# Antibody substitutions against a ThiS family protein

The target is a ThiS family protein from unclassified Deltaproteobacteria.

Target sequence: MAEVNIQGIFGNRFLREKFILNLKEGVSIKEVFSKIDSHLKIKFFKKNLKGLSGGIVILVNGQPVRSPSESDISIKDDDQISILRVIAGG

Starting antibody Fv, numbered sequentially along each chain: VH: EVQLVESGGGLVQPGGSLRLSCAASGLTIREYRMRWVRQAPGKGLEWVSLITLSGRTSYADSVKGRFIISRHNSKNILYLQMNSLRAEDTAVYFCARSYMAYSLDVWGQGTAVTVSA VL: DIQLTQSPSFLSASVGDRVTITCRASQGISPAVAWYQQKPGRAPKLLIYAASILQSGVPSRFSGSGSGTVFTLTISSLQPEDFATYYCQQGYSYLLTFGQGTKLEIK

A model of the two together, with the target as the first chain:
Amino acid sequence: MAEVNIQGIFGNRFLREKFILNLKEGVSIKEVFSKIDSHLKIKFFKKNLKGLSGGIVILVNGQPVRSPSESDISIKDDDQISILRVIAGG
Amino acid sequence: EVQLVESGGGLVQPGGSLRLSCAASGLTIREYRMRWVRQAPGKGLEWVSLITLSGRTSYADSVKGRFIISRHNSKNILYLQMNSLRAEDTAVYFCARSYMAYSLDVWGQGTAVTVSA
Amino acid sequence: DIQLTQSPSFLSASVGDRVTITCRASQGISPAVAWYQQKPGRAPKLLIYAASILQSGVPSRFSGSGSGTVFTLTISSLQPEDFATYYCQQGYSYLLTFGQGTKLEIK
């Protein structure tokens, strides 16, 4: 089971979400983003994968992924993927 | 309301054994990485053990081979079996929930373990 | 293991002061840093996670910043209830480590 955590403003929504993916084999970050969209019933993460690298921090097991659309990282059982949007201002 | 409550601490002689329990409410422990963290009197915080969602375990070198973390998913209880106890194991033991970036967002109030003749 | 060293180890300040506590890591850990407040006889309480995100219910006078190997916790206007020991923690590895703590006393 892989853990997904989402924190911040994505599109026009504030998200603070945690859910579990049951993965039989490793999946790409792109596939995780599709599963996020399916879980939340939205069309945001898959569509914006390329654009996310500029304003979003993606962590896999605490470590940042710089270019998620070009990453060869496989998300596996017991992995944690965290998706954070830094809120500017203040 | 999310809560963790430790129990099972006490006075034990060197070489003895003790089992700590951590009862969870308002969260399902199987869905989180759960941890034990300890604090010796007047000292800082020390990570002790981790159990992952799939049940894989990890330990600090100081306790490896002596301590066993486990859980009972239907009872929603986390355990720490402590064997071959030493004076340096004297501490307050906290259970904690790991969350985003492996922060510890929920802590129990701790249970005290004293290892002394 | 990733070592964290806090400075200062002891701090005395007045109500209303701005205080800053520094955490230095033996390697880059950005942004996987958490800050905790612990009062005597109590469990630690999460203040800041992911270096700069304020935990729900924590007063806005607390803030976190930093990157790479150096991170700070700032209290913008110290209150009497802020007397405590403060710890940084890295979550860059699932093998967590903590700083040695900073004891803050109110004058």

All structures here are computed, so every effect on binding is a prediction rather than a measurement.

## Light-chain S30F

Light-chain S30, in CDR-L1, only grazes target P64. What does phenylalanine do here?

Prediction: The variant binds more tightly and becomes the parent sequence. F30 rests against target V86 and A88, probably covering nonpolar surface that serine cannot reach.

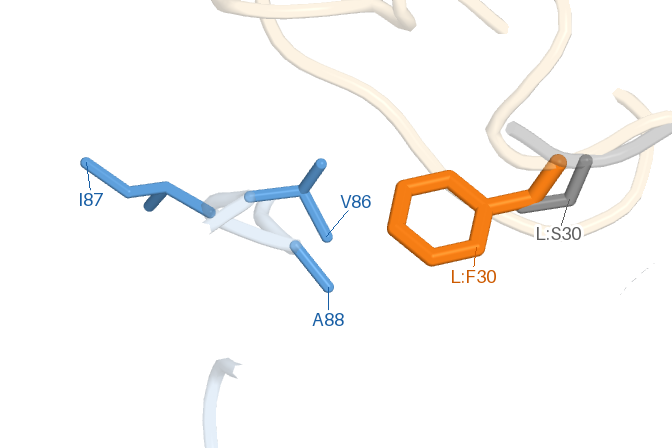
Light-chain S30F beside target V86, I87 and A88, with the old side chain gray, the new one orange and the target blue. Each close-up shows one of several predicted models, with close polar atoms joined by dashes; a bond that most other predictions lack is treated as absent in the text.

## Light-chain S52N

In CDR-L2, S52 hydrogen-bonds to the backbone of target I87. How does asparagine compare?

Prediction: Binding is weaker, and the parent sequence stays. N52 keeps that bond, and light-chain Y49 gains one to target Q7, so the contacts do not explain the loss.

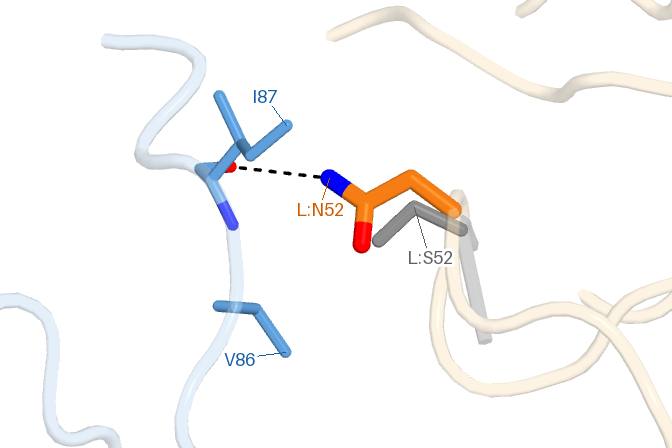
Light-chain S52N with target V86 and I87.

## Heavy-chain Y32L and A101S

Y32 in CDR-H1 lies against target K18, while A101 in CDR-H3 brushes target L59 and Q80. What happens with leucine and serine in their places?

Prediction: The pair greatly destabilizes the complex and is dropped. No reliable binding arrangement emerges, leaving it unclear which substitution is responsible.

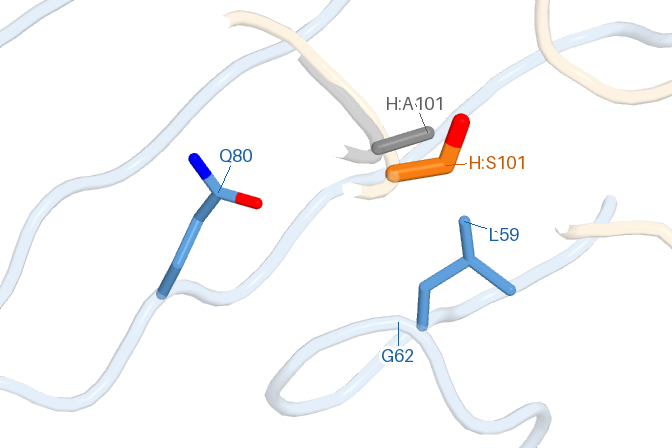
Heavy-chain A101S with target L59, G62 and Q80.

## Heavy-chain S54D and light-chain Y92S

S54 in CDR-H2 hydrogen-bonds to target D78 through both backbone and side chain. Y92 in CDR-L3 contacts target Q63 and P64, with a backbone hydrogen bond to Q63. How do aspartate and serine fare?

Prediction: The variant binds far more weakly, with no dependable pose, and is discarded. Aspartate may repel target D78, and serine offers less packing surface than tyrosine, but the two effects cannot be separated.

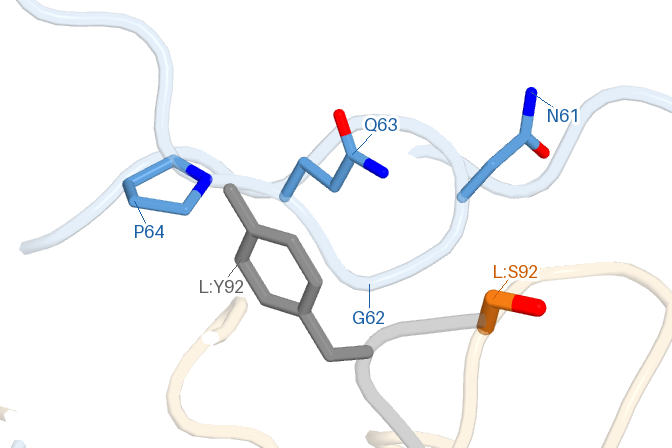
Light-chain Y92S laid onto the parent's pose, with target N61, G62, Q63 and P64.

## Heavy-chain L53V and R56H

In CDR-H2, L53 touches target M1 and makes a backbone hydrogen bond to target D78, which also forms a salt bridge with R56. What follows from shortening both side chains?

Prediction: The complex is much less stable, so neither substitution is kept. The model cannot place the antibody with confidence. Histidine is mostly uncharged and would likely lose the salt bridge, though valine's shorter reach could also matter.

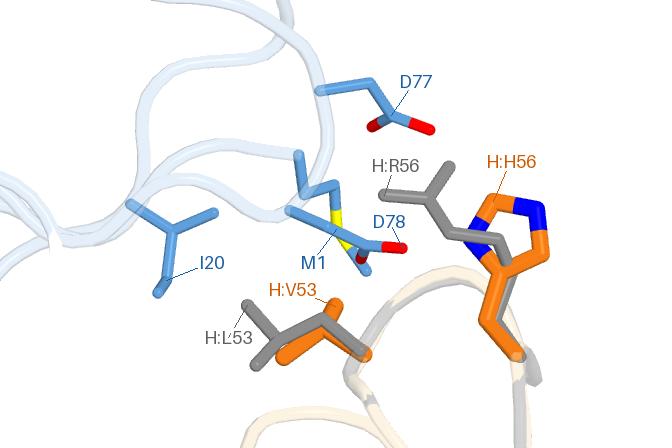
Heavy-chain L53V and R56H laid onto the parent's pose, with target M1, I20, D77 and D78.

## Light-chain Y92H

Y92 lies against target Q63 and P64, and its backbone bonds to Q63. What does a smaller ring change?

Prediction: Binding is about the same, and the parent sequence stands. H92 retains both interactions with Q63 but loses P64, suggesting that the proline contact contributes little.

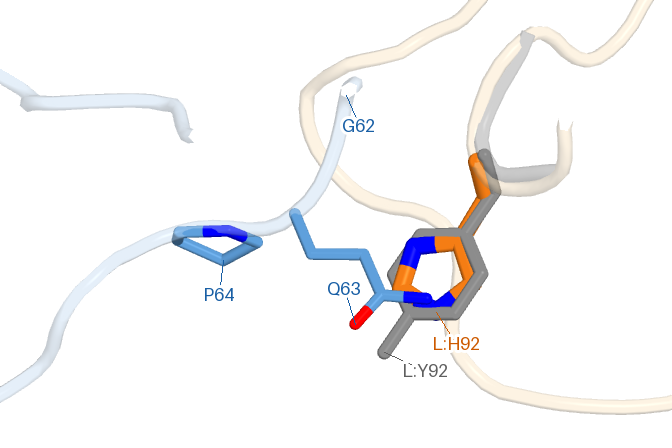
Light-chain Y92H with target G62, Q63 and P64.

## Light-chain G91K

G91 in CDR-L3 makes only glancing contact with target N61 and G62. What is the effect of lysine?

Prediction: This substitution sharply destabilizes the complex and is set aside. No convincing pose remains. Glycine may be needed because space beside this target loop is tight, or because CDR-L3 relies on its backbone flexibility.

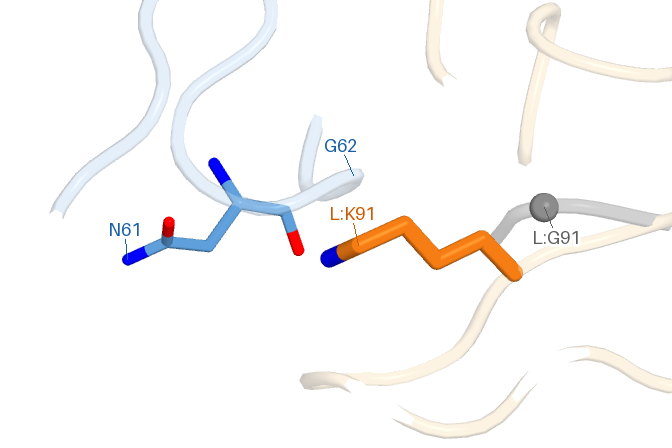
Light-chain G91K with target N61 and G62.

## Heavy-chain S54R

S54 makes two kinds of hydrogen bond to target D78, from its backbone and its hydroxyl. How does arginine compare?

Prediction: Binding is essentially unchanged, and serine stays. R54 keeps the backbone bond, lies along target D77 and D78, and forms a salt bridge with D77. Light-chain I53 also picks up target V86. These gains may simply offset the lost hydroxyl bond.

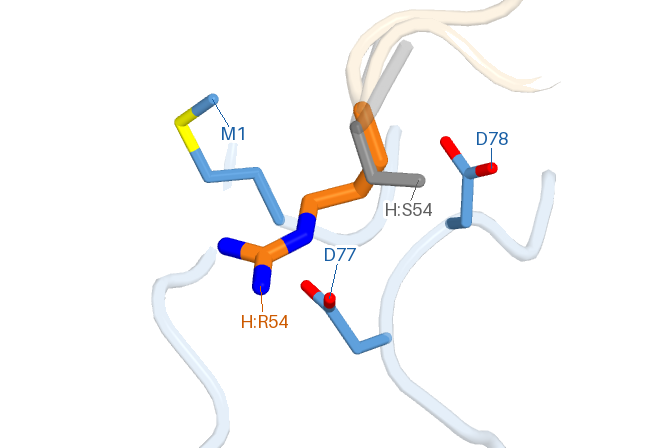
Heavy-chain S54R with target M1, D77 and D78.

## Heavy-chain R33L and light-chain G91Y

R33 in CDR-H1 forms a salt bridge with target E3, bonds to the backbone of target D78 and touches target Q80. G91 skims target N61 and G62. What do leucine and tyrosine bring?

Prediction: The antibody binds far more weakly, without a trustworthy pose, and both are rejected. Given the result with G91K, replacing the glycine could be enough to explain this, so the trial says little about R33.

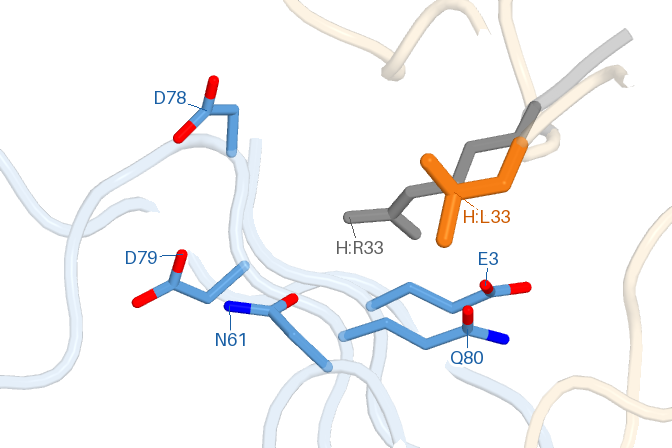
Heavy-chain R33L with target E3, N61, D78, D79 and Q80.

## Heavy-chain R33F and Y99F

R33 engages target E3, D78 and Q80, while Y99 in CDR-H3 bonds to Q80 through its backbone. What happens when both become phenylalanine?

Prediction: Together they stabilize the complex and enter the parent sequence. F33 gives up the salt bridge and hydrogen bond but packs against target D78 and Q80. F99 keeps its backbone bond, and heavy-chain L53 now reaches target E3. Packing may compensate for the lost polar contacts, although neither substitution can be credited alone.

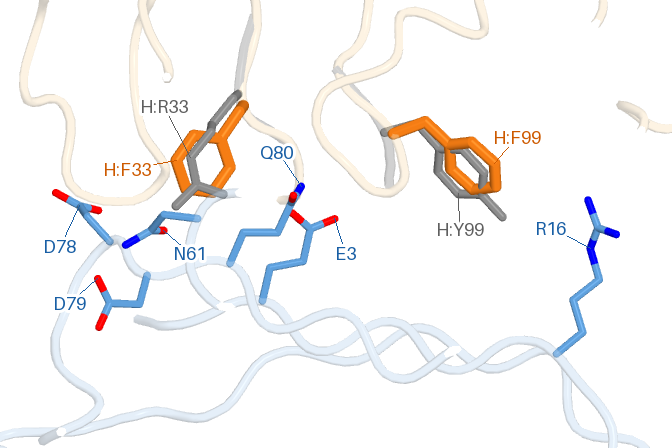
Heavy-chain R33F and Y99F with target E3, R16, N61, D78, D79 and Q80.

## Heavy-chain S54Y and F99I

S54 hydrogen-bonds to target D78, and the backbone of F99 to target Q80. How do tyrosine and isoleucine behave here?

Prediction: Binding is much weaker, with no well-defined pose, and the parent sequence is retained. Size alone is an unlikely explanation at position 54, where arginine fits. A rigid ring there, or a branched residue reshaping CDR-H3, might be the cause.

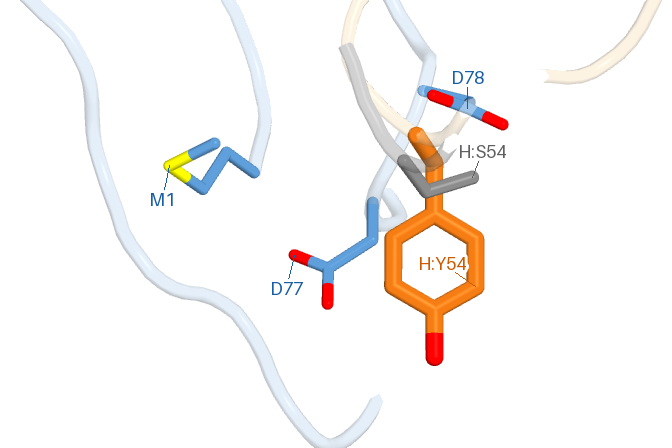
Heavy-chain S54Y with target M1, D77 and D78.

## Heavy-chain Y102L and light-chain Y94R

Y102 in CDR-H3 hydrogen-bonds to target N61 and contacts both N61 and Q80. Y94 in CDR-L3 has no consistent target contact. What do leucine and arginine change?

Prediction: This variant binds more tightly and takes over as the parent sequence. L102 nestles against target N61, G62 and Q80, while R94 hydrogen-bonds to N61 and the backbone of target D78. The two appear to divide tyrosine's former packing and bonding roles, though their separate contributions are unknown.

Elsewhere in the heavy chain, F33 gains target E3 and L53 gains target I20. A backbone bond forms from A101 to target S82, while the one from F99 to Q80 disappears.

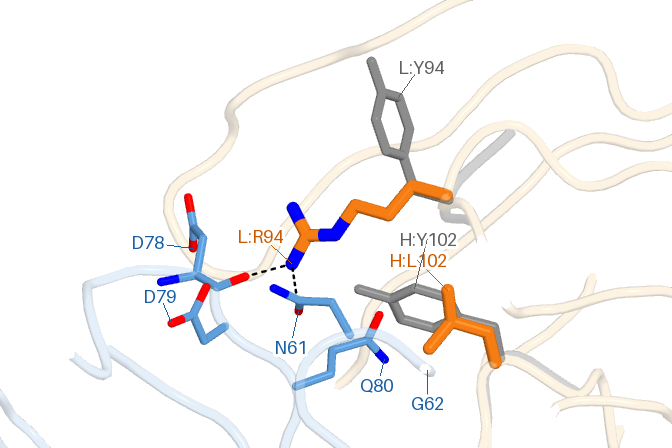
Heavy-chain Y102L and light-chain Y94R with target N61, G62, D78, D79 and Q80.

## Heavy-chain S98R and light-chain S56G

S98 in CDR-H3 lightly touches target Q80, and S56 in CDR-L2 just reaches target R16. What comes of lengthening the first and trimming the second?

Prediction: The complex is strongly destabilized, and the pair is left behind. R98 forms a salt bridge with target E3 and contacts Q80, while G56 has no lasting contact. Despite a few gains elsewhere, heavy-chain F33 loses both E3 and Q80, and heavy-chain L53 loses E3. Arginine may displace useful packing, though an effect of glycine cannot be excluded.

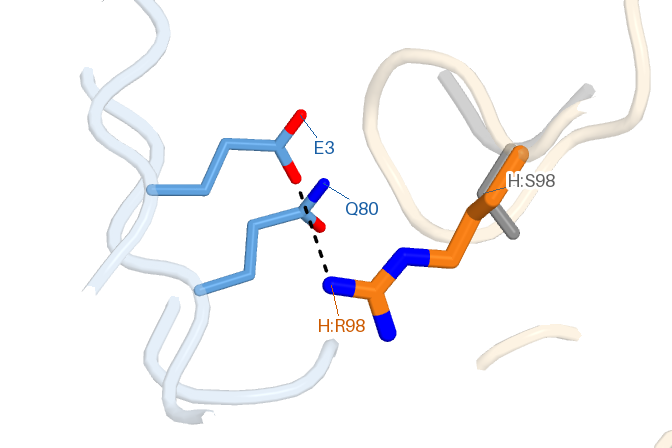
Heavy-chain S98R with target E3 and Q80.

## Light-chain A32V

A32 in CDR-L1 sits against target G62. What do two more carbons do?

Prediction: The variant binds more weakly, so alanine remains. V32 touches target L59 as well as G62, and light-chain Y92 regains target P64. The added contacts do not account for the loss, but a branched side chain may crowd this spot.

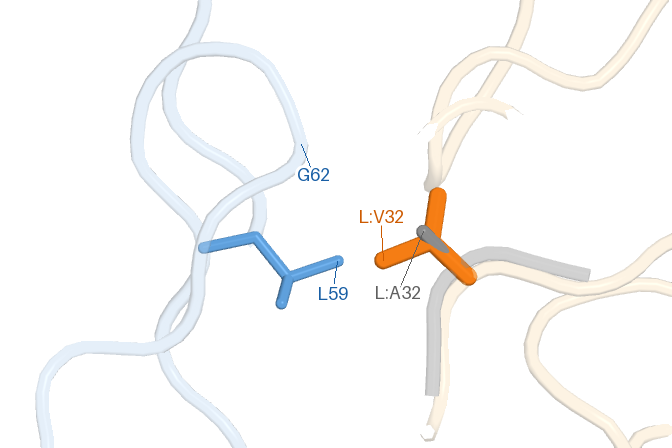
Light-chain A32V with target L59 and G62.

## Heavy-chain Y32A

The ring of Y32 rests on target K18. What happens when it is removed?

Prediction: Stability barely changes, and the parent sequence is kept. A32 makes no persistent contact. In the heavy chain, E31 loses its backbone bond to K18, R97 sits near that like-charged lysine, and L53 loses target E3. Light-chain contacts from F30 to target V86 and Y49 to target Q7 may compensate. The ring seems dispensable, which casts some suspicion on A101S in the earlier pair, although leucine at position 32 could have its own cost.

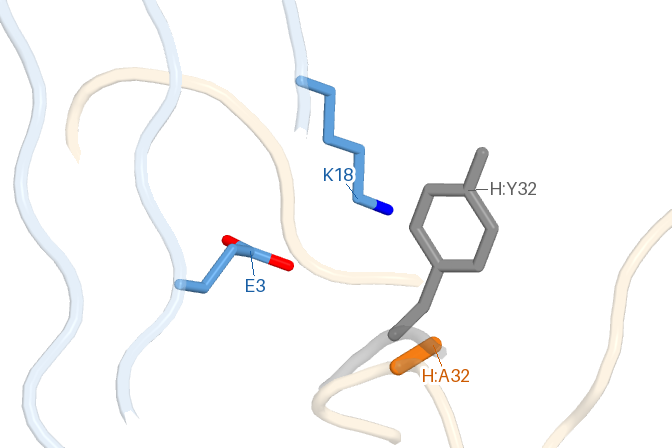
Heavy-chain Y32A with target E3 and K18.

## Heavy-chain S54R and light-chain S52W

S54 hydrogen-bonds to target D78, while S52 now only grazes target V86. How do two large side chains fare?

Prediction: The variant binds about as tightly as the parent sequence and is not adopted. R54 contacts target M1, D77 and D78, keeping the backbone bond and again forming a salt bridge with D77. W52 covers V86. Light-chain Y49 gains a bond to target Q7, but heavy-chain M100 loses target I6. Both sites apparently have room to spare, with little to gain from these side chains.

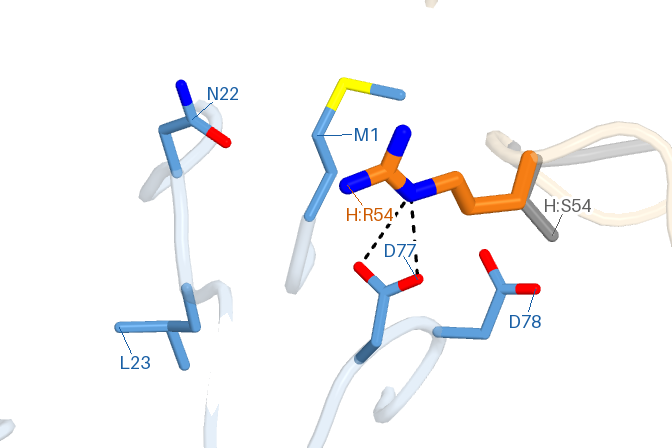
Heavy-chain S54R with target M1, N22, L23, D77 and D78.

## The resulting design

The best design carries heavy-chain R33F, Y99F and Y102L with light-chain S30F and Y94R. It is predicted to bind far more tightly than the starting antibody, with a confidently modeled interface.

Final sequence: VH: EVQLVESGGGLVQPGGSLRLSCAASGLTIREYFMRWVRQAPGKGLEWVSLITLSGRTSYADSVKGRFIISRHNSKNILYLQMNSLRAEDTAVYFCARSFMALSLDVWGQGTAVTVSA VL: DIQLTQSPSFLSASVGDRVTITCRASQGIFPAVAWYQQKPGRAPKLLIYAASILQSGVPSRFSGSGSGTVFTLTISSLQPEDFATYYCQQGYSRLLTFGQGTKLEIK

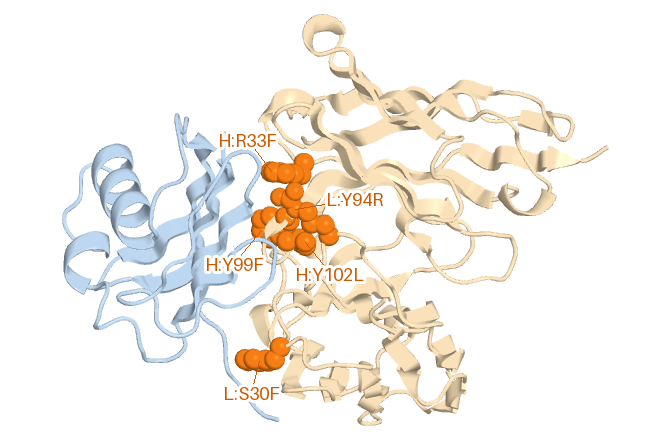
The final complex, with the target pale blue, the antibody pale orange and the substituted side chains as orange spheres.

## What this target wants

The predictions favor polar partners around target D77 and D78. Heavy-chain T52 and S54 supply hydrogen bonds, heavy-chain R56 supplies salt bridges, and light-chain R94 links the D78 backbone to target N61.

Nearby, they favor nonpolar packing, even against polar residues. In the heavy chain, F33 covers target E3, D78 and Q80; L53 meets M1, E3 and I20; M100 spans N5, I6, Q7 and L84; and L102 sits on N61, G62 and Q80. Light-chain P31 and I53 cover target L59 and L84. Phenylalanine is also favored at light-chain 30, although its contacts vary between models.

Small residues look best at light-chain 32 and 91, beside target G62. Heavy-chain A101, whose backbone bonds to target S82, is also worth preserving. There is more freedom at heavy-chain 32 and 54 and light-chain 92, which tolerate alanine, arginine and histidine respectively.

The predictions argue against bulk at light-chain 91, valine at light-chain 32 and asparagine at light-chain 52. Paired trials also suggest caution about adding negative charge beside target D78, giving up heavy-chain R56, or seeking a salt bridge to target E3 at the expense of the surrounding packing.